# Reading a nanobody's interface with YigI

The target is the medium/long-chain acyl-CoA thioesterase YigI from a Rhodobacterales bacterium.

Target sequence: MIKKIEISFKKQIFMKTIGAYLGKTKSGYCEIILPFNKKITQQHGLVHGGILSTIADNACAFAAFSLMKDTFQPLTIEFKINFLTQQDYDYLIAKGIVLRAGKSITHTKSEIYSVLKKKETLISFSTATIKSTKIIKEL

Starting nanobody, numbered sequentially along its chain: EVQLVESGGGLVQTGGSLRLSCTASGSISKFILLGWYRQVPGTQYELVAGITGDDNLKYEDSVKGRFTISRDNAKNTLYLQMNSLKPEDTGMYYCAGLRPLESTESWGQGTQVTVSS

Predicted starting complex, target first:
Amino acid sequence: MIKKIEISFKKQIFMKTIGAYLGKTKSGYCEIILPFNKKITQQHGLVHGGILSTIADNACAFAAFSLMKDTFQPLTIEFKINFLTQQDYDYLIAKGIVLRAGKSITHTKSEIYSVLKKKETLISFSTATIKSTKIIKEL
Amino acid sequence: EVQLVESGGGLVQTGGSLRLSCTASGSISKFILLGWYRQVPGTQYELVAGITGDDNLKYEDSVKGRFTISRDNAKNTLYLQMNSLKPEDTGMYYCAGLRPLESTESWGQGTQVTVSS
Repeated sequence: MIKKIEISFKKQIFMKTIGAYLGKTKSGYCEIILPFNKKITQQHGLVHGGILSTIADNACAFAAFSLMKDTFQPLTIEFKINFLTQQDYDYLIAKGIVLRAGKSITHTKSEIYSVLKKKETLISFSTATIKSTKIIKEL
Repeated sequence: EVQLVESGGGLVQTGGSLRLSCTASGSISKFILLGWYRQVPGTQYELVAGITGDDNLKYEDSVKGRFTISRDNAKNTLYLQMNSLKPEDTGMYYCAGLRPLESTESWGQGTQVTVSS
């Protein structure tokens, strides 16, 4: 577990609101776990695309954050998601992966899997471009 | 490592009740998903009832209104109250949980529930 990512994730009230949890973290990699939650489903009982986009984007951003100096924070400047399928699930897992880290720009992908009865199914694929931005501290 | 141990299974007549218990060797408050699964012979596990870290509940359609999942964090115990039991509820019942930081699933060894006609 990378501590700066855990601290930053816990500050996101929105993630608690949707019931998302931080999973495994390592250099260039971040998992976000979303257990079943009726409050985030769309009118037909499937998870809202906006919720999928949220956990995919956050997984990308924190995968990139794992490679940044501690004086920088991630900012997503481009994000694309493909909604491949949806099904019932016990939990979702978004896996964010750095593809290429440059000085100020990091290219990432994320994959979301639904897990149902221990079987993983890929339900979305995303790419994101993450900018390193300097943290501004206030007194 | 957290171990999960089930108890409370047994033989009961149709219409009867049982309460399953699942005791954790560590804090169950660290699980983001806890559930009771039953195995359909020759196939796969099905989630019978689940409870998340935020107390969201999920029940398999065939058990809604008859089964109630709950937990007692102080006793590190997950419960399944099973009422109005039917022969089709017969099976091996497993307690399982997911911890977020390791993305690790924990499973018990199971307790047998048998519902006679």

All structures and effects on binding described here come from computation, not from experiment.

## Design 1: I32V

In the nanobody's CDR1, Ile32 rests against target Tyr21, Ile33 and Pro35. What does shortening it to valine do?

Result: Predicted affinity holds steady, and the starting design remains the running best. Val32 keeps Tyr21 and Pro35 but loses target Ile33, a contact that seems dispensable.

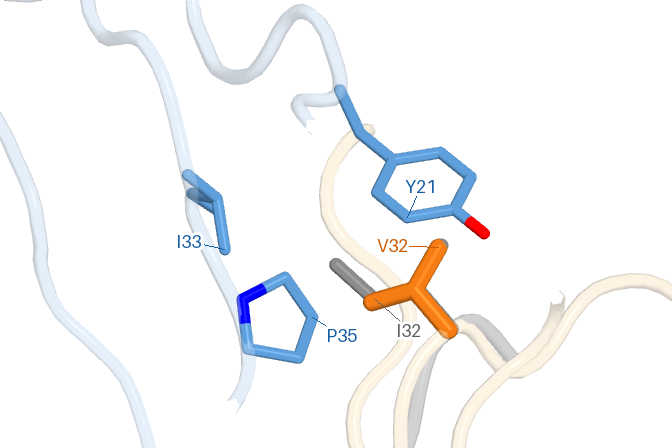
I32V beside target Tyr21, Ile33 and Pro35, with the old side chain gray, the new one orange and target residues blue. Dashes in these pictures mark polar contacts in a single prediction; the discussion ignores those that don't recur across predictions.

## Design 2: G53W/L98W

Gly53 in CDR2 grazes target Tyr21, while Leu98 in CDR3 lies against target Ile33 and Tyr91. How do two tryptophans fare?

Result: Predicted affinity falls sharply, and both swaps are dropped. No reliable pose emerges. The large rings may crowd the interface, though neither can be singled out.

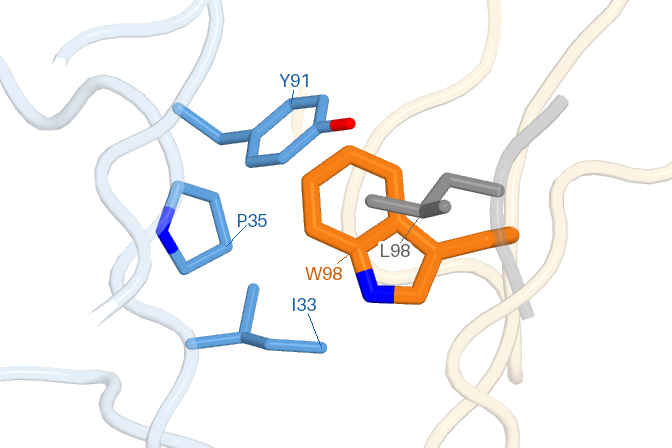
L98W with target Ile33, Pro35 and Tyr91.

## Design 3: P100G/S103Y

In CDR3, Pro100 brushes target residues 21–24 and Ile33, and Ser103 hydrogen-bonds to target Glu31. What follows from glycine and tyrosine here?

Result: A steep fall in predicted affinity rules out the pair. Gly100 makes no lasting contact, and Tyr103 leans on target Gly23 and Ile33 without bonding to Glu31. The lost bond, a floppier loop or both could be responsible.

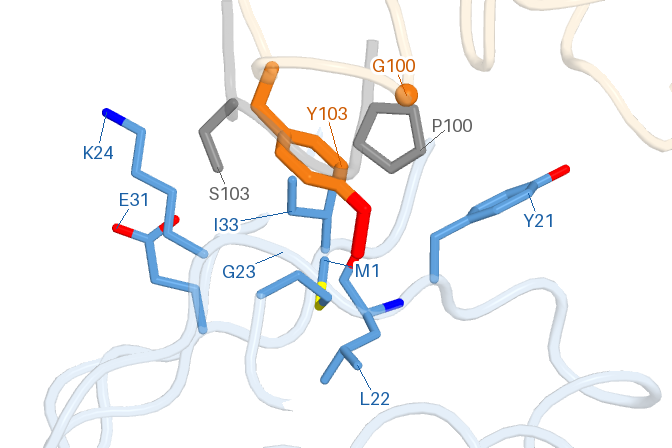
P100G/S103Y near target Tyr21, Leu22, Gly23, Lys24, Glu31 and Ile33.

## Design 4: L57F/P100R

Leu57 in CDR2 only skims target Phe36 and Lys38, and Pro100 lightly touches the strand around target Leu22. Do larger side chains matter?

Result: Predicted affinity hardly moves, so the running best stands. Phe57 skims the same residues, and Arg100 grazes target Tyr21 and Leu22. Both positions appear peripheral.

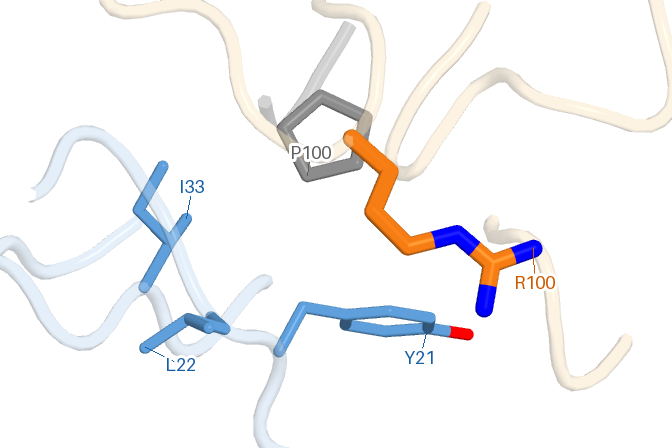
P100R with target Tyr21, Leu22 and Ile33.

## Design 5: L101Y/E105M

In CDR3, Leu101 touches target Met1, and Glu105 hydrogen-bonds to target Tyr91. What happens with tyrosine and methionine?

Result: Predicted affinity rises, making this the running best. Tyr101 contacts target Met1, Glu6 and Leu22, hydrogen-bonds to Glu6, and forms a backbone-to-backbone bond with Leu22. Met105 trades the bond to Tyr91 for nonpolar packing on it. A better-anchored CDR3 is plausible, but the credit cannot be divided.

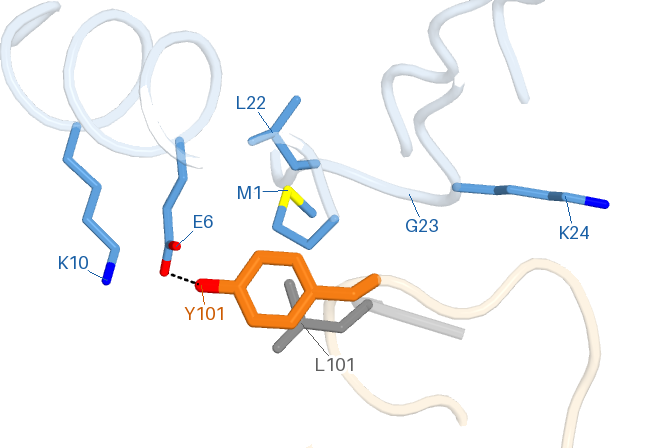
L101Y among target Met1, Glu6, Leu22 and Lys24.

## Design 6: L33I/Y101P

CDR1's Leu33 sits against target Phe36 and Asp90, while Tyr101 bonds to target Glu6 and Leu22. How do isoleucine and proline compare?

Result: Predicted affinity is about level, and neither swap is kept. The nanobody's Ile33 contacts target Pro35 and Tyr91. Pro101 touches target Met1 and Lys24, bonding backbone to backbone with the latter. Framework Tyr45 and Leu47 lose their contacts with target Lys118 and Asp90, respectively. The new backbone bond may stand in for the old.

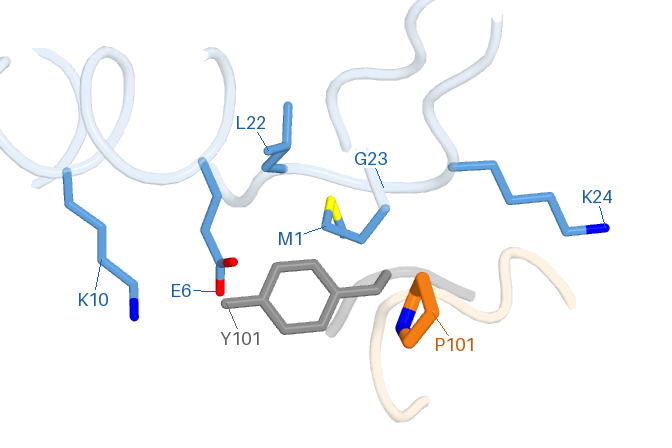
Y101P with target Met1, Glu6, Leu22 and Lys24.

## Design 7: S103N

Ser103 in CDR3 hydrogen-bonds to target Glu31. What does asparagine change?

Result: This single swap raises predicted affinity and gives a new running best. Asn103 keeps the Glu31 bond, nestles against target Lys24 and Glu31, and adds a backbone hydrogen bond to target Tyr91, although the nanobody's Ile32 loses target Ile33. The longer amide probably fills this polar site better than a hydroxyl.

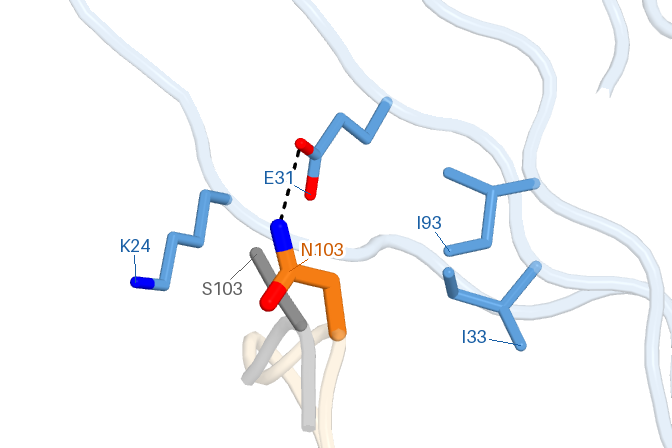
S103N with target Lys24, Glu31, Ile33 and Ile93.

## Design 8: N56H

Asn56 in CDR2 lies against Phe36 and Asn37 in a target loop. How does histidine do?

Result: Predicted affinity is essentially unchanged, so Asn56 stays. His56 keeps both contacts, reaches target Lys39 and hydrogen-bonds to Asn37, while the nanobody's Ile32 shifts from target Pro35 to Ile33. The added bond may merely replace bonds to water.

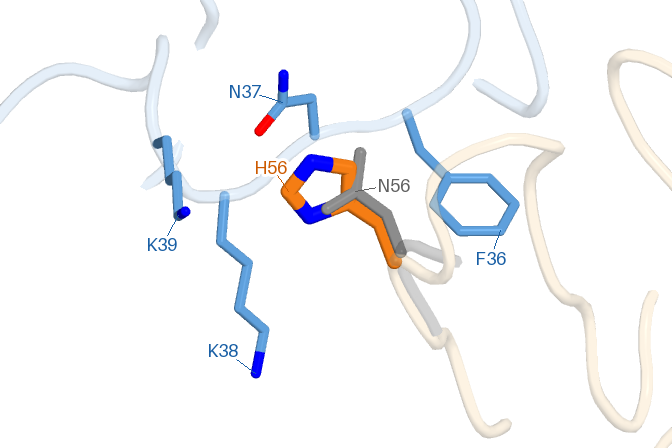
N56H beside target Phe36, Asn37, Lys38 and Lys39.

## Design 9: L57F/Y101S

Leu57 grazes target Phe36, and Tyr101 engages target Met1, Glu6 and Leu22. What do phenylalanine and serine bring?

Result: Predicted affinity falls a long way, and the running best stands. Phe57 still grazes Phe36, but Ser101 holds no steady contact, even through its backbone, and Asn103 stops packing on target Glu31. Since L57F was tolerated in design 4, serine is the likelier cause, though it is not tested alone.

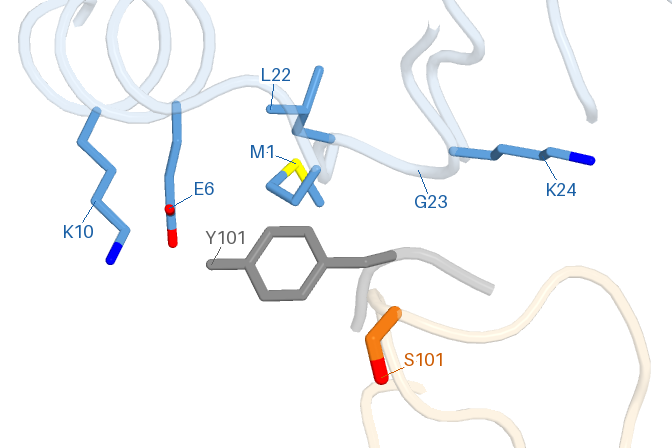
Y101S near target Met1, Glu6, Leu22 and Lys24.

## Design 10: L98G

Leu98 in CDR3 rests on target Tyr91. What if its side chain is removed?

Result: The fall in predicted affinity is large, and Leu98 stays. No trustworthy pose is found. Glycine presumably leaves a gap beside the aromatic ring and may also loosen CDR3.

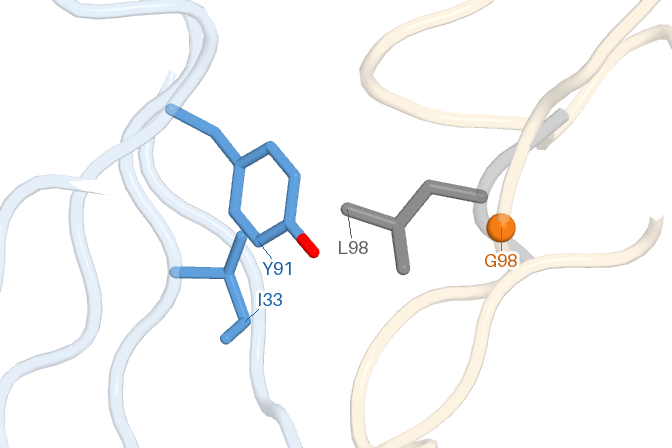
L98G laid onto the earlier design's pose, with target Ile33 and Tyr91.

## Design 11: Y101G

Tyr101 contacts target Met1, Glu6 and Leu22, with hydrogen bonds to the last two. What does glycine do here?

Result: Predicted affinity stays about the same, and the running best is retained. Gly101 keeps only the backbone bond to Leu22. That bond, also present in shifted form with proline and absent with serine, seems to matter more than the ring.

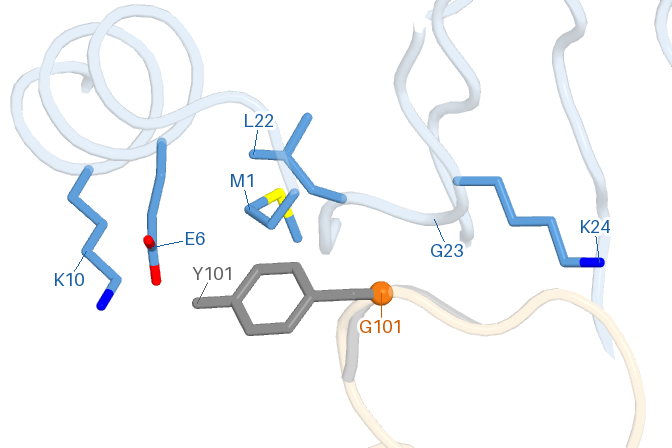
Y101G with target Met1, Glu6, Leu22 and Lys24.

## Design 12: G50D/Y101E

Gly50 in CDR2 lightly touches target Phe36, and Tyr101 bonds to target Glu6 and Leu22. How do two acidic residues fare?

Result: Predicted affinity falls steeply, and both swaps are discarded. With no dependable pose, any explanation is tentative: Asp50 may lack room, or target Glu6 may repel Glu101.

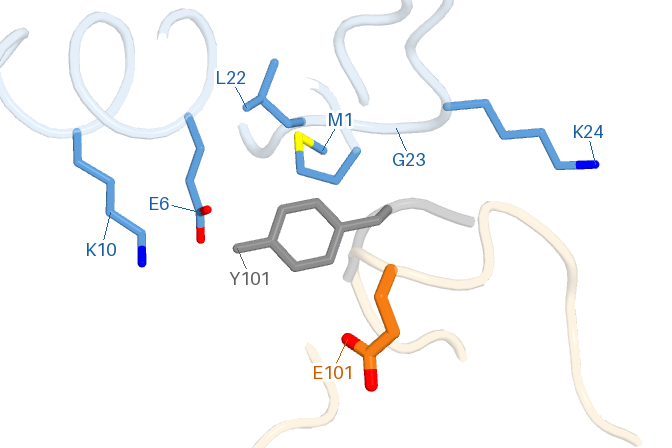
Y101E laid onto the earlier design's pose, near target Met1, Glu6, Lys10 and Leu22.

## Design 13: Y101L

Tyr101 touches target Met1 and bonds to target Glu6 and Leu22. What comes of restoring the original leucine?

Result: Predicted affinity falls, so tyrosine stays. Leu101 touches only Met1. Asn103 leaves target Glu31 to bond with Lys24, and the nanobody's Lys58 loses its salt bridge to target Asp90. As with serine, the missing backbone bond may let the loop slip.

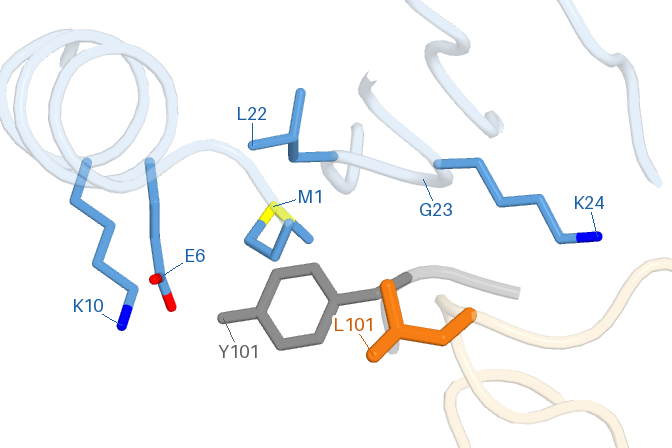
Y101L with target Met1, Glu6, Leu22 and Lys24.

## Design 14: L33Y

The nanobody's Leu33 packs against target Phe36 and Asp90. What does a tyrosine ring do there?

Result: A large fall in predicted affinity leaves leucine in place. Tyr33 touches the same residues, while neighboring Ile32 moves from target Pro35 to Ile33. These contacts do not explain the loss, though the ring may be too bulky.

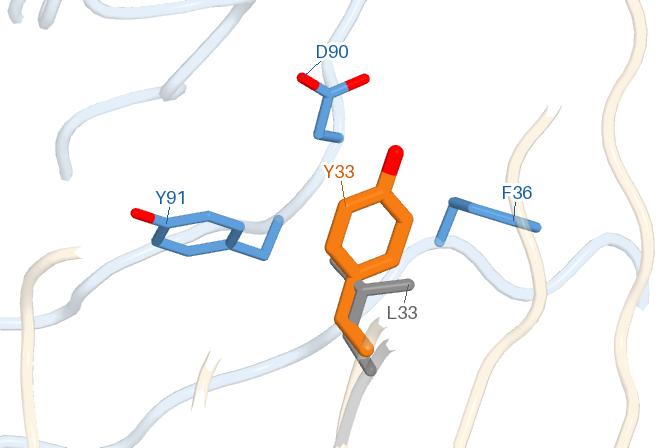
L33Y with target Phe36, Asp90 and Tyr91.

## Design 15: N56T/L98I

Asn56 contacts target Phe36 and Asn37, and Leu98 contacts target Tyr91. How do threonine and isoleucine, both branched near the backbone, compare?

Result: Predicted affinity falls markedly, and neither swap is carried forward. Thr56 loses Asn37. Ile98 still touches Tyr91, but Asn103 loses its backbone bond to that residue. Either branch could be disturbing its loop.

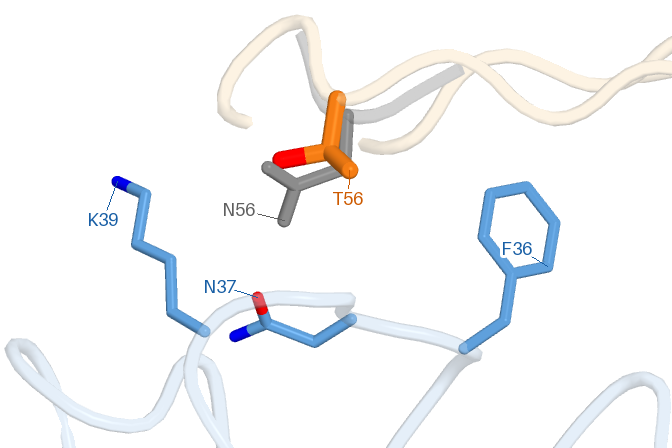
N56T with target Phe36, Asn37 and Lys39.

## The overall best

Design 7 is the best overall. It carries L101Y/S103N/E105M, and its predicted affinity is far above the starting design's, with a confidently modelled interface.

Final sequence: EVQLVESGGGLVQTGGSLRLSCTASGSISKFILLGWYRQVPGTQYELVAGITGDDNLKYEDSVKGRFTISRDNAKNTLYLQMNSLKPEDTGMYYCAGLRPYENTMSWGQGTQVTVSS

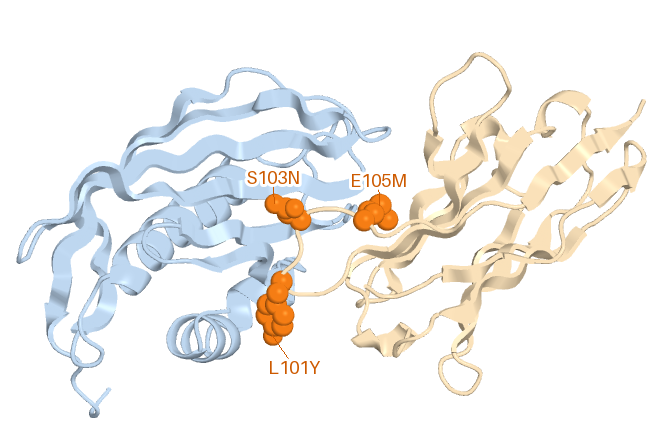
The final complex, with the target pale blue, the nanobody pale orange and the side chains changed from the start as orange spheres.

## What this target wants

The predictions favor a CDR3 held at several points. Position 101 does best when its backbone bonds to the target strand at Leu22 or Lys24, as in the tyrosine, glycine and proline designs. Position 103 suits asparagine, a modest polar side chain reaching target Glu31. Leu98 covers target Tyr91 alongside Met105, whose own contribution is untested.

Elsewhere, the models favor keeping medium aliphatic residues at nanobody positions 32 and 33, against the target patch spanning Tyr21, Pro35 and Phe36. Position 56 accepts asparagine or histidine beside target Asn37. The final model also has Asp54 bonding to target Tyr21, Tyr37 bonding to target Asp90, and Lys58 forming salt bridges with target Asp88 and Asp90, though none of these three is varied.

The predictions argue against tyrosine at 33, glycine at 98 and leucine at 101. Paired swaps also cast doubt on tryptophan at 53 or 98, aspartate at 50, serine or glutamate at 101, P100G/S103Y and N56T/L98I.